Minibinder design against a bacterial ArsR family transcriptional regulator

Target sequence: MIKDLEPDESLLNPTFQALADPTRRKILNILSKGNATVIELAKPFQMTLPAISKHLRVLEKAGLIERQKYAQFRPCQLNVKSLQIANLWLELKRMLWEERLNRLDSYLINLESTNKKTRKKVKKNS

Starting binder sequence: MRRRERRRRTLRKFHSGAFEQLLEEIDRLDDIIEKAKNNSGYAFSDEDKAAIKAIRKKIKSLFSPLSLVLGEYILLS

Predicted starting complex, target first:
Amino acid sequence: MIKDLEPDESLLNPTFQALADPTRRKILNILSKGNATVIELAKPFQMTLPAISKHLRVLEKAGLIERQKYAQFRPCQLNVKSLQIANLWLELKRMLWEERLNRLDSYLINLESTNKKTRKKVKKNS
Amino acid sequence: MRRRERRRRTLRKFHSGAFEQLLEEIDRLDDIIEKAKNNSGYAFSDEDKAAIKAIRKKIKSLFSPLSLVLGEYILLS
């Protein structure tokens, strides 16, 4: 079954849940331009440090950012590889799903065409 | 319509449950297909055809914002 061969939801669901928040997407945009500390990230959003830290924990748990342990104030950095992996999985899933839909379309079109030929046969004989 | 405006419209459709909802809709469609196959090749009912059409539209609408949100960061490499 294709369902049994799909990526584990536990691997992708946290990624997309983390990306669903506009604030977290803006944080990732900032980090795409360079590493930043929690204090630096809090400034553009006019948020308390606990509030911004909650967003950062969600991003870190999803694997979308990392904290630099050896640098003062432990700046955050973007984990681009994790985003690339998620995109490859999503594209694979879309491709497989589109192929499944194309096969279903062919089946439904053939069934509909058979019904039309049957209707035309009945009309011509009556 | 400008490319940035189309991206903003698509991203507004992105919500916290979008990926989970995508998986749920795929499961629903798989269930309909497996039921039809298991009934000795029975043709899809009109109700099944309507459900399939609605599910396909929903799945397509869910893929676009998921792909767009990931693509924003991949082209930065």

All structures and binding effects described here are computed by a model, not measured.

The first mutant is A43L+L70Y+Y73F. In the starting design, the initial reference, A43 grazes target L111 and L70 sits among target F16, A86, N87 and L90. Y73 lies against target L28, N29 and L83 and hydrogen bonds to the R25 backbone. The predicted verdict is strongly detrimental, with no reliable binding geometry. Tyrosine may be too large for the hollow around binder position 70, though no replacement is tested alone.

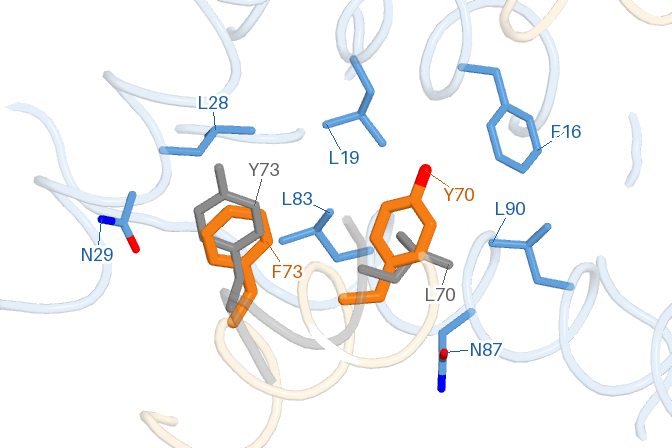
Y73F and L70Y near target F16, L28, L83 and L90, with old side chains gray, new ones orange and target residues blue. Each close-up shows one of several predicted models, with close polar atoms joined by dashes; only those that persist from model to model count as bonds in the text.

D30E+F63M+Y73W changes the same tyrosine, along with D30, which forms a salt bridge with target R100, and F63, which covers target L90, K93, R94 and W97. On a quick computational pass, it seems to hurt binding. The model cannot place the binder convincingly. The charge at position 30 is preserved, so altered side-chain shapes are the likelier cause.

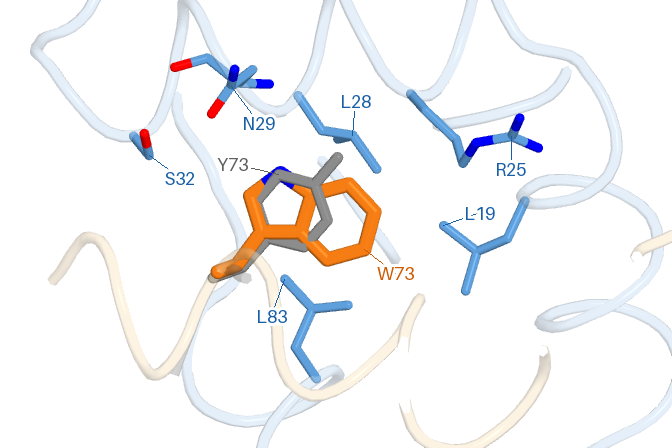
Y73W with target R25, L28, N29 and L83.

D27E+E34D+Y73R swaps two acidic residues that make no lasting target contact, and replaces the tyrosine beside target L28 and L83. If tested, it should come out far behind the reference. No dependable complex emerges. Arginine is the natural suspect, since it brings a positive charge to a leucine-rich patch next to target R25.

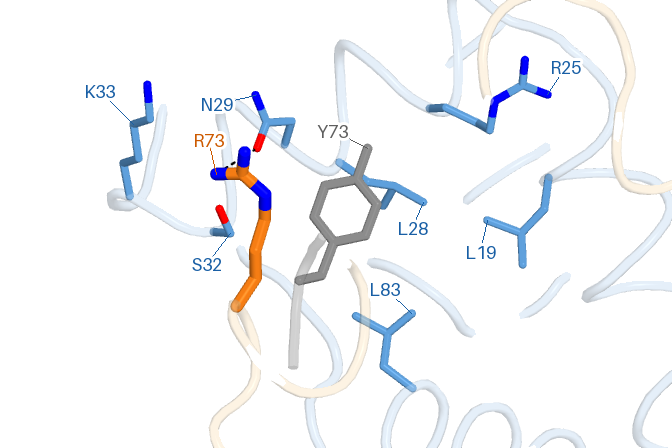
Y73R with target R25, L28, K33 and L83.

In F19M+I59Y+Y73H, the outgoing F19 rests on target L12, N13 and F16, I59 on target W97, and Y73 on the L28 patch. The prediction is that binding suffers badly, and the binder's placement is uncertain. Three hydrophobic contacts change together, so any of them could be responsible.

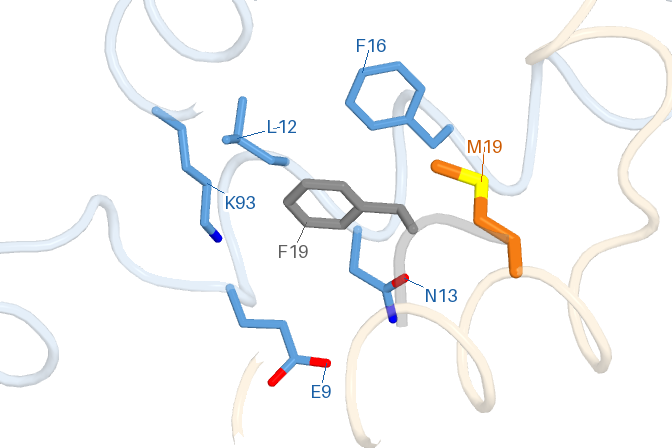
F19M, laid onto the earlier design's pose, with target L12, N13 and F16.

I26M+L70V replaces I26, a neighbor of target W97, and L70, in the hollow by target F16 and L90. The computed verdict is beneficial, and this mutant becomes the reference. M26 reaches target K93 as well as W97, while V70 keeps the leucine's partners and adds L83. Binder L22 and L23 now meet target W89, and binder E20 meets N13. A flexible methionine and a compact valine may let the two helices settle closer to the target.

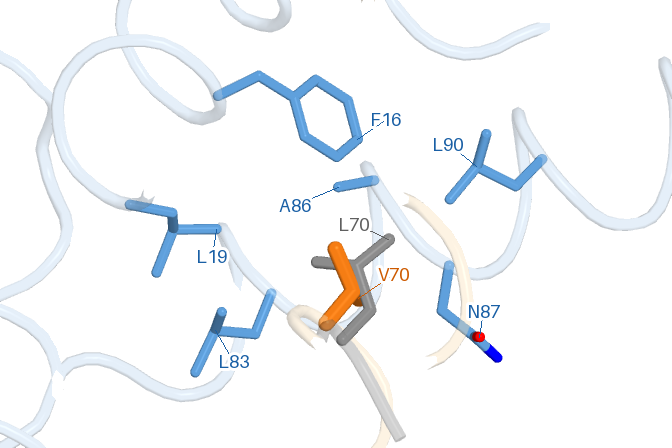
L70V with target F16, L83, A86, N87 and L90.

I59R+L66F+L76Q alters three aliphatic residues: I59 against target W97, L66 against F16 and L90, and L76 against S32. A first look at the prediction suggests much weaker binding, with no trustworthy pose. A charge at binder position 59 or crowding at 66 could each disrupt the hydrophobic contact.

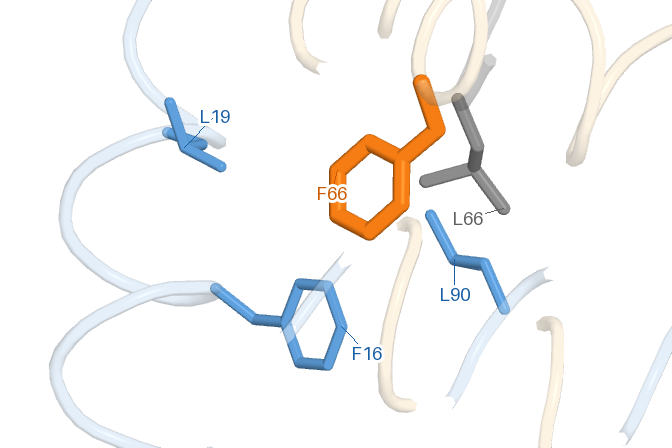
L66F with target F16, L19 and L90.

F19N+K37R replaces F19, now surrounded by target L12, N13, F16 and W89, and K37, which has no regular partner. This mutant is expected to trail the reference by a wide margin. The complex is poorly defined. K37R is conservative, so losing the large ring at position 19 is the likelier cause, consistent with the earlier mutant containing F19M.

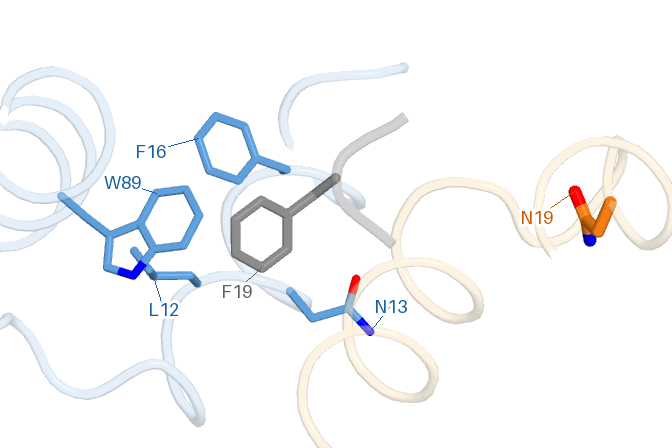
F19N, laid onto the earlier design's pose, with target L12, N13, F16 and W89.

D30G+L66Y changes the aspartate paired with target R100 and the leucine touching target F16 and L90. The modelled effect on binding is severely harmful, and no clear pose results. Glycine removes the salt bridge and may weaken the helix. As with phenylalanine, a ring at binder position 66 may also fit poorly.

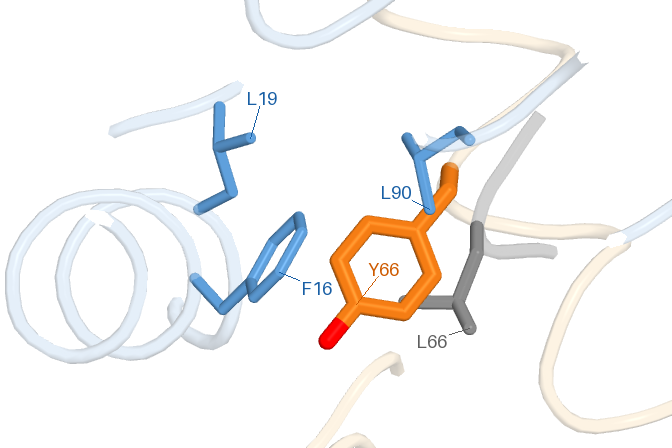
L66Y with target F16, L19 and L90.

In R56Y+S67Q, the original R56 touches target L101 and forms a salt bridge with D105, while S67 only brushes target L90. The predicted verdict is inconsequential, so the reference stays. Y56 gives up the salt bridge but contacts W97 and L101. Q67 leans on L90 and hydrogen bonds to target R94, while binder F44 loses target L111. The gains and losses plausibly cancel.

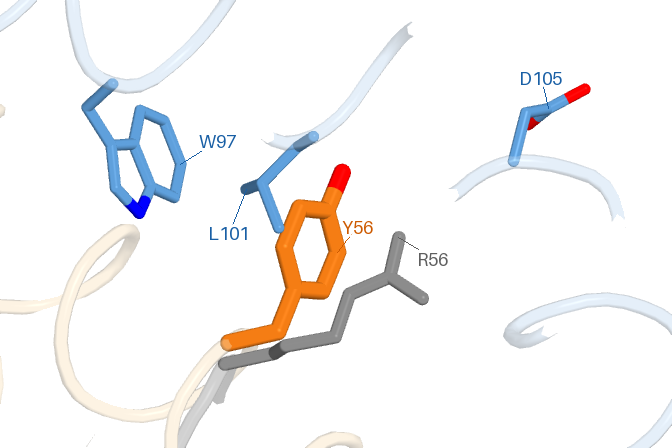
R56Y with target W97, L101 and D105.

F44W+S77G replaces F44, which lies across target L104, Y107, L108 and L111, and the terminal S77, next to target V80. In the calculation it seems binding-neutral, and it is not kept. W44 has the same four partners, suggesting room for a larger ring but no reward for it. G77 leaves the interface, and binder E20 loses its contact and hydrogen bond with target N13.

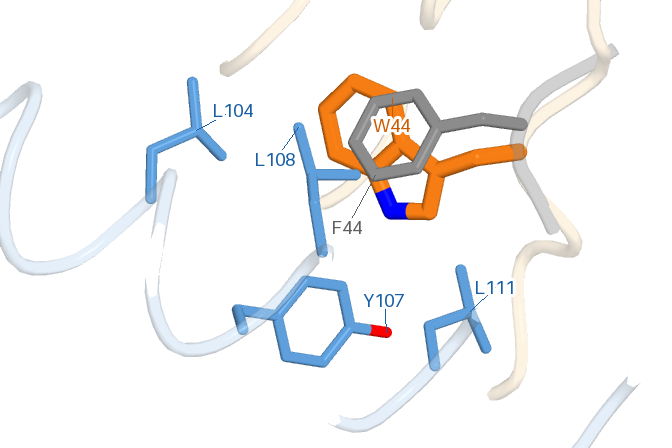
F44W with target L104, Y107, L108 and L111.

I52L+L76K+S77G changes I52, beside target L104, and the two tail residues touching target S32 and V80. It should come out level with the reference, which is retained. L52 still meets L104, but neither K76 nor G77 holds a contact. The tail probably contributes little.

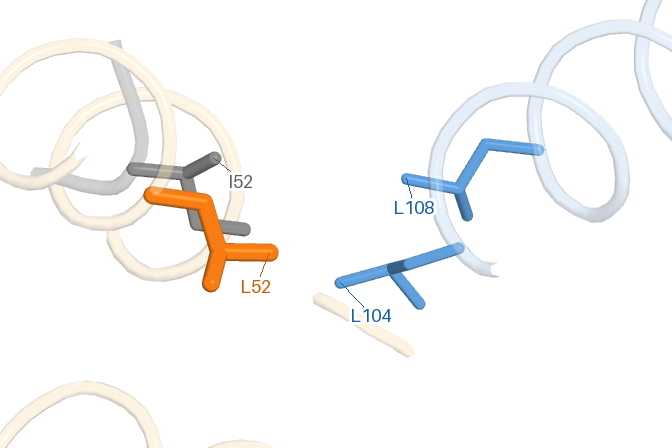
I52L with target L104 and L108.

F44Y+D48G+K60F replaces the phenylalanine on the target's L104 to L111 stretch, D48, which has no stable contact, and K60, which skims target W97. The prediction is that it helps binding, making it the new reference. Y44 sits farther along the target helix, touching L111 and E112 and hydrogen bonding to the E112 backbone. Neither G48 nor F60 has a consistent partner. Binder M26 trades target K93 for W89, and binder V69 loses R25. The tyrosine hydroxyl may provide an anchor, but its share of the gain is not isolated.

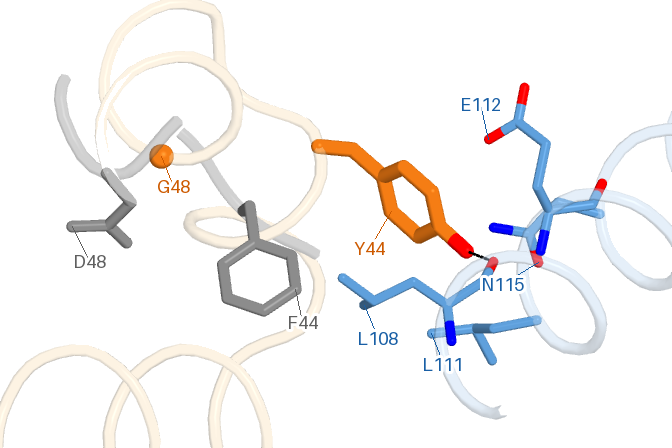
F44Y and D48G, with the old binder laid onto the new pose, near target L108, L111, E112 and N115.

D30N+V69E neutralizes the aspartate bridging to target R100 and replaces V69, which nestles against target F16 and L19. The computed verdict is heavily detrimental, without a credible pose. Burying a carboxylate against those two hydrophobic residues is probably costly, although D30N may contribute.

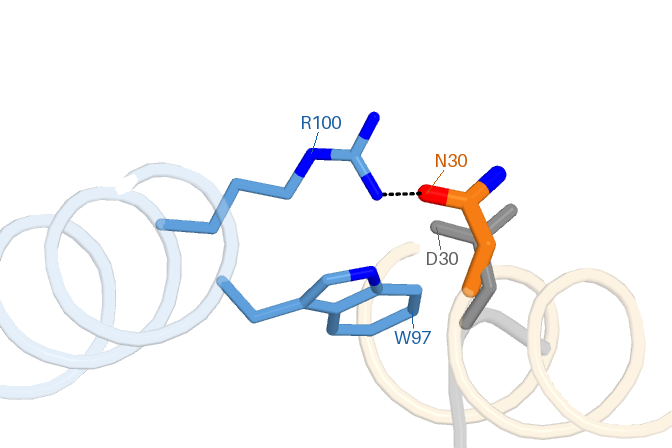
D30N with target W97 and R100.

In E34D+P65I+Y73I, the existing E34 now forms a salt bridge with target R100, and P65 has no persistent contact. Y73 touches target L19, R25, L28, N29 and L83 and retains its backbone hydrogen bond. Predicted binding seems unchanged, and so is the reference. D34 and I65 hold no contacts, while I73 meets target L28, L78 and L83. The binder's tail picks up target N29 and S32, but binder M26 and L29 lose W97. The hydrogen bond at 73 thus appears dispensable here, perhaps because a branched hydrophobe suits the leucines. The contacts do not explain why isoleucine is tolerated when the earlier mutants with rings there were not.

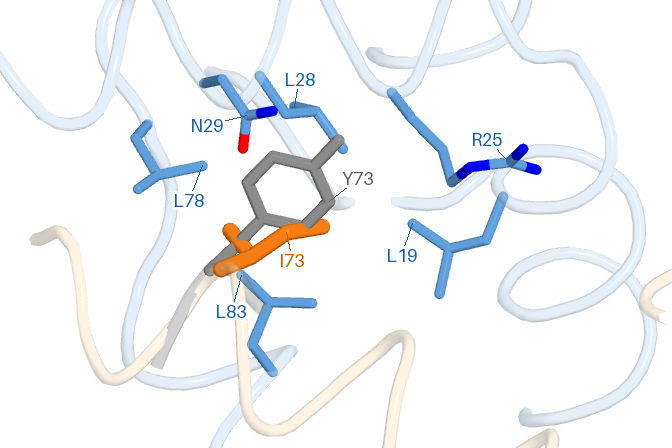
Y73I with target L28, L78 and L83.

D30Q+F63L+I74L replaces the salt-bridging D30 opposite target R100, F63 on target L90, K93 and R94, and I74 on target L83 and N87. It is expected to come out ahead, and it takes over as the reference. Q30 hydrogen bonds to R100 and lies along it, so a charge at 30 is not required. L63 keeps only R94, L74 adds target V80 and Q84, and binder M26 regains K93. A better fit at 74 may contribute, though the three effects cannot be separated.

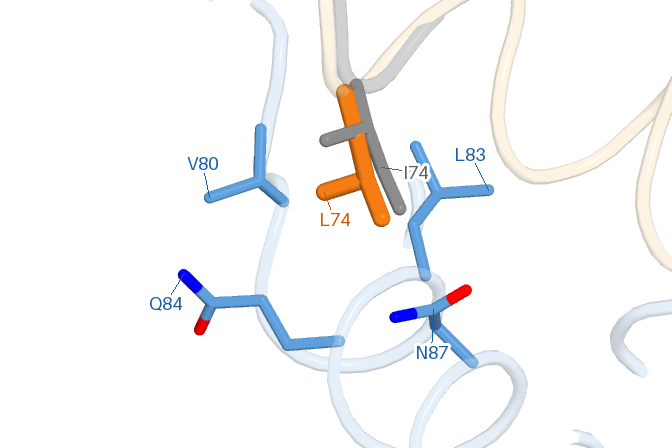
I74L with target V80, L83, Q84 and N87.

S16G+E20Q+S77N changes S16, whose backbone hydrogen bonds to target Q17, and E20 and S77, which lightly touch target N13 and V80. In the model it seems not to matter for binding, and it is left out. G16 keeps the hydrogen bond, which needs no side chain. Q20 has no regular partner, N77 grazes target S32, and the backbone of binder L11 gains a hydrogen bond to target R25. These side chains are probably peripheral.

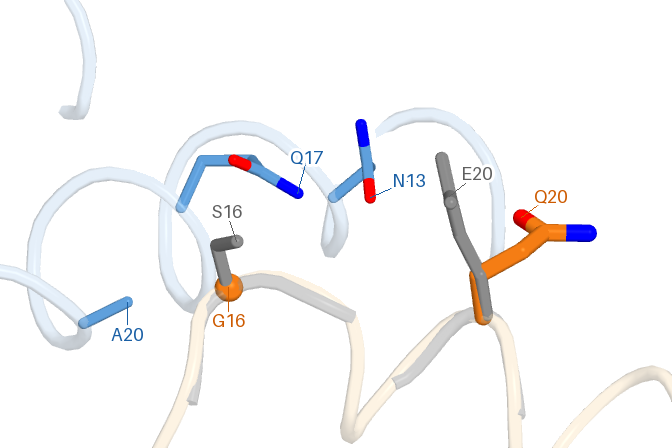
S16G and E20Q with target N13, Q17 and A20.

The best design carries I26M+D30Q+F44Y+D48G+K60F+F63L+L70V+I74L. It has a confidently modelled interface and is predicted to bind far better than the start. In this complex, binder F60 touches target R94, W97 and E98, and the Y44 hydrogen bond goes to the backbone of target L111.

Final binder sequence: MRRRERRRRTLRKFHSGAFEQLLEEMDRLQDIIEKAKNNSGYAYSDEGKAAIKAIRKKIFSLLSPLSLVVGEYLLLS

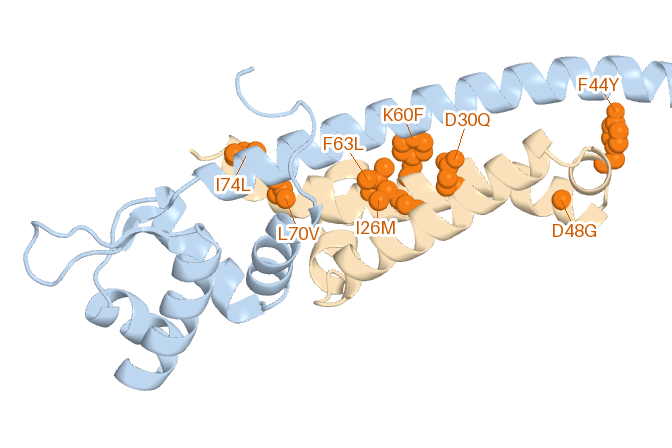
The final complex, with the target pale blue, the binder pale orange and side chains that differ from the start shown as orange spheres.

The predictions favor a broad hydrophobic interface, with the caveat that every replacement was tested in combination. Around target F16, they favor binder F14 and F19 together with modest aliphatic residues: L66, V69 and V70. The neighboring L28 and L83 surface accepts tyrosine or isoleucine at binder 73, with leucine at 74. Target W89 and W97 are covered by binder L22, L23, M26, L29, I33, I59 and F60. Glutamine at binder 30 suits target R100, leucine suffices at 63, and position 44 accommodates several aromatics, with tyrosine in the best design. Binder positions 16, 20, 56, 76 and 77 appear more tolerant.

The predictions argue against rings at binder 66 or 70, charges at 69 or 73, and replacing F19 or I59. Mutants with F, W or H at binder 73, or E, G or N at 30, also fare poorly in the model, although accompanying replacements may share the blame.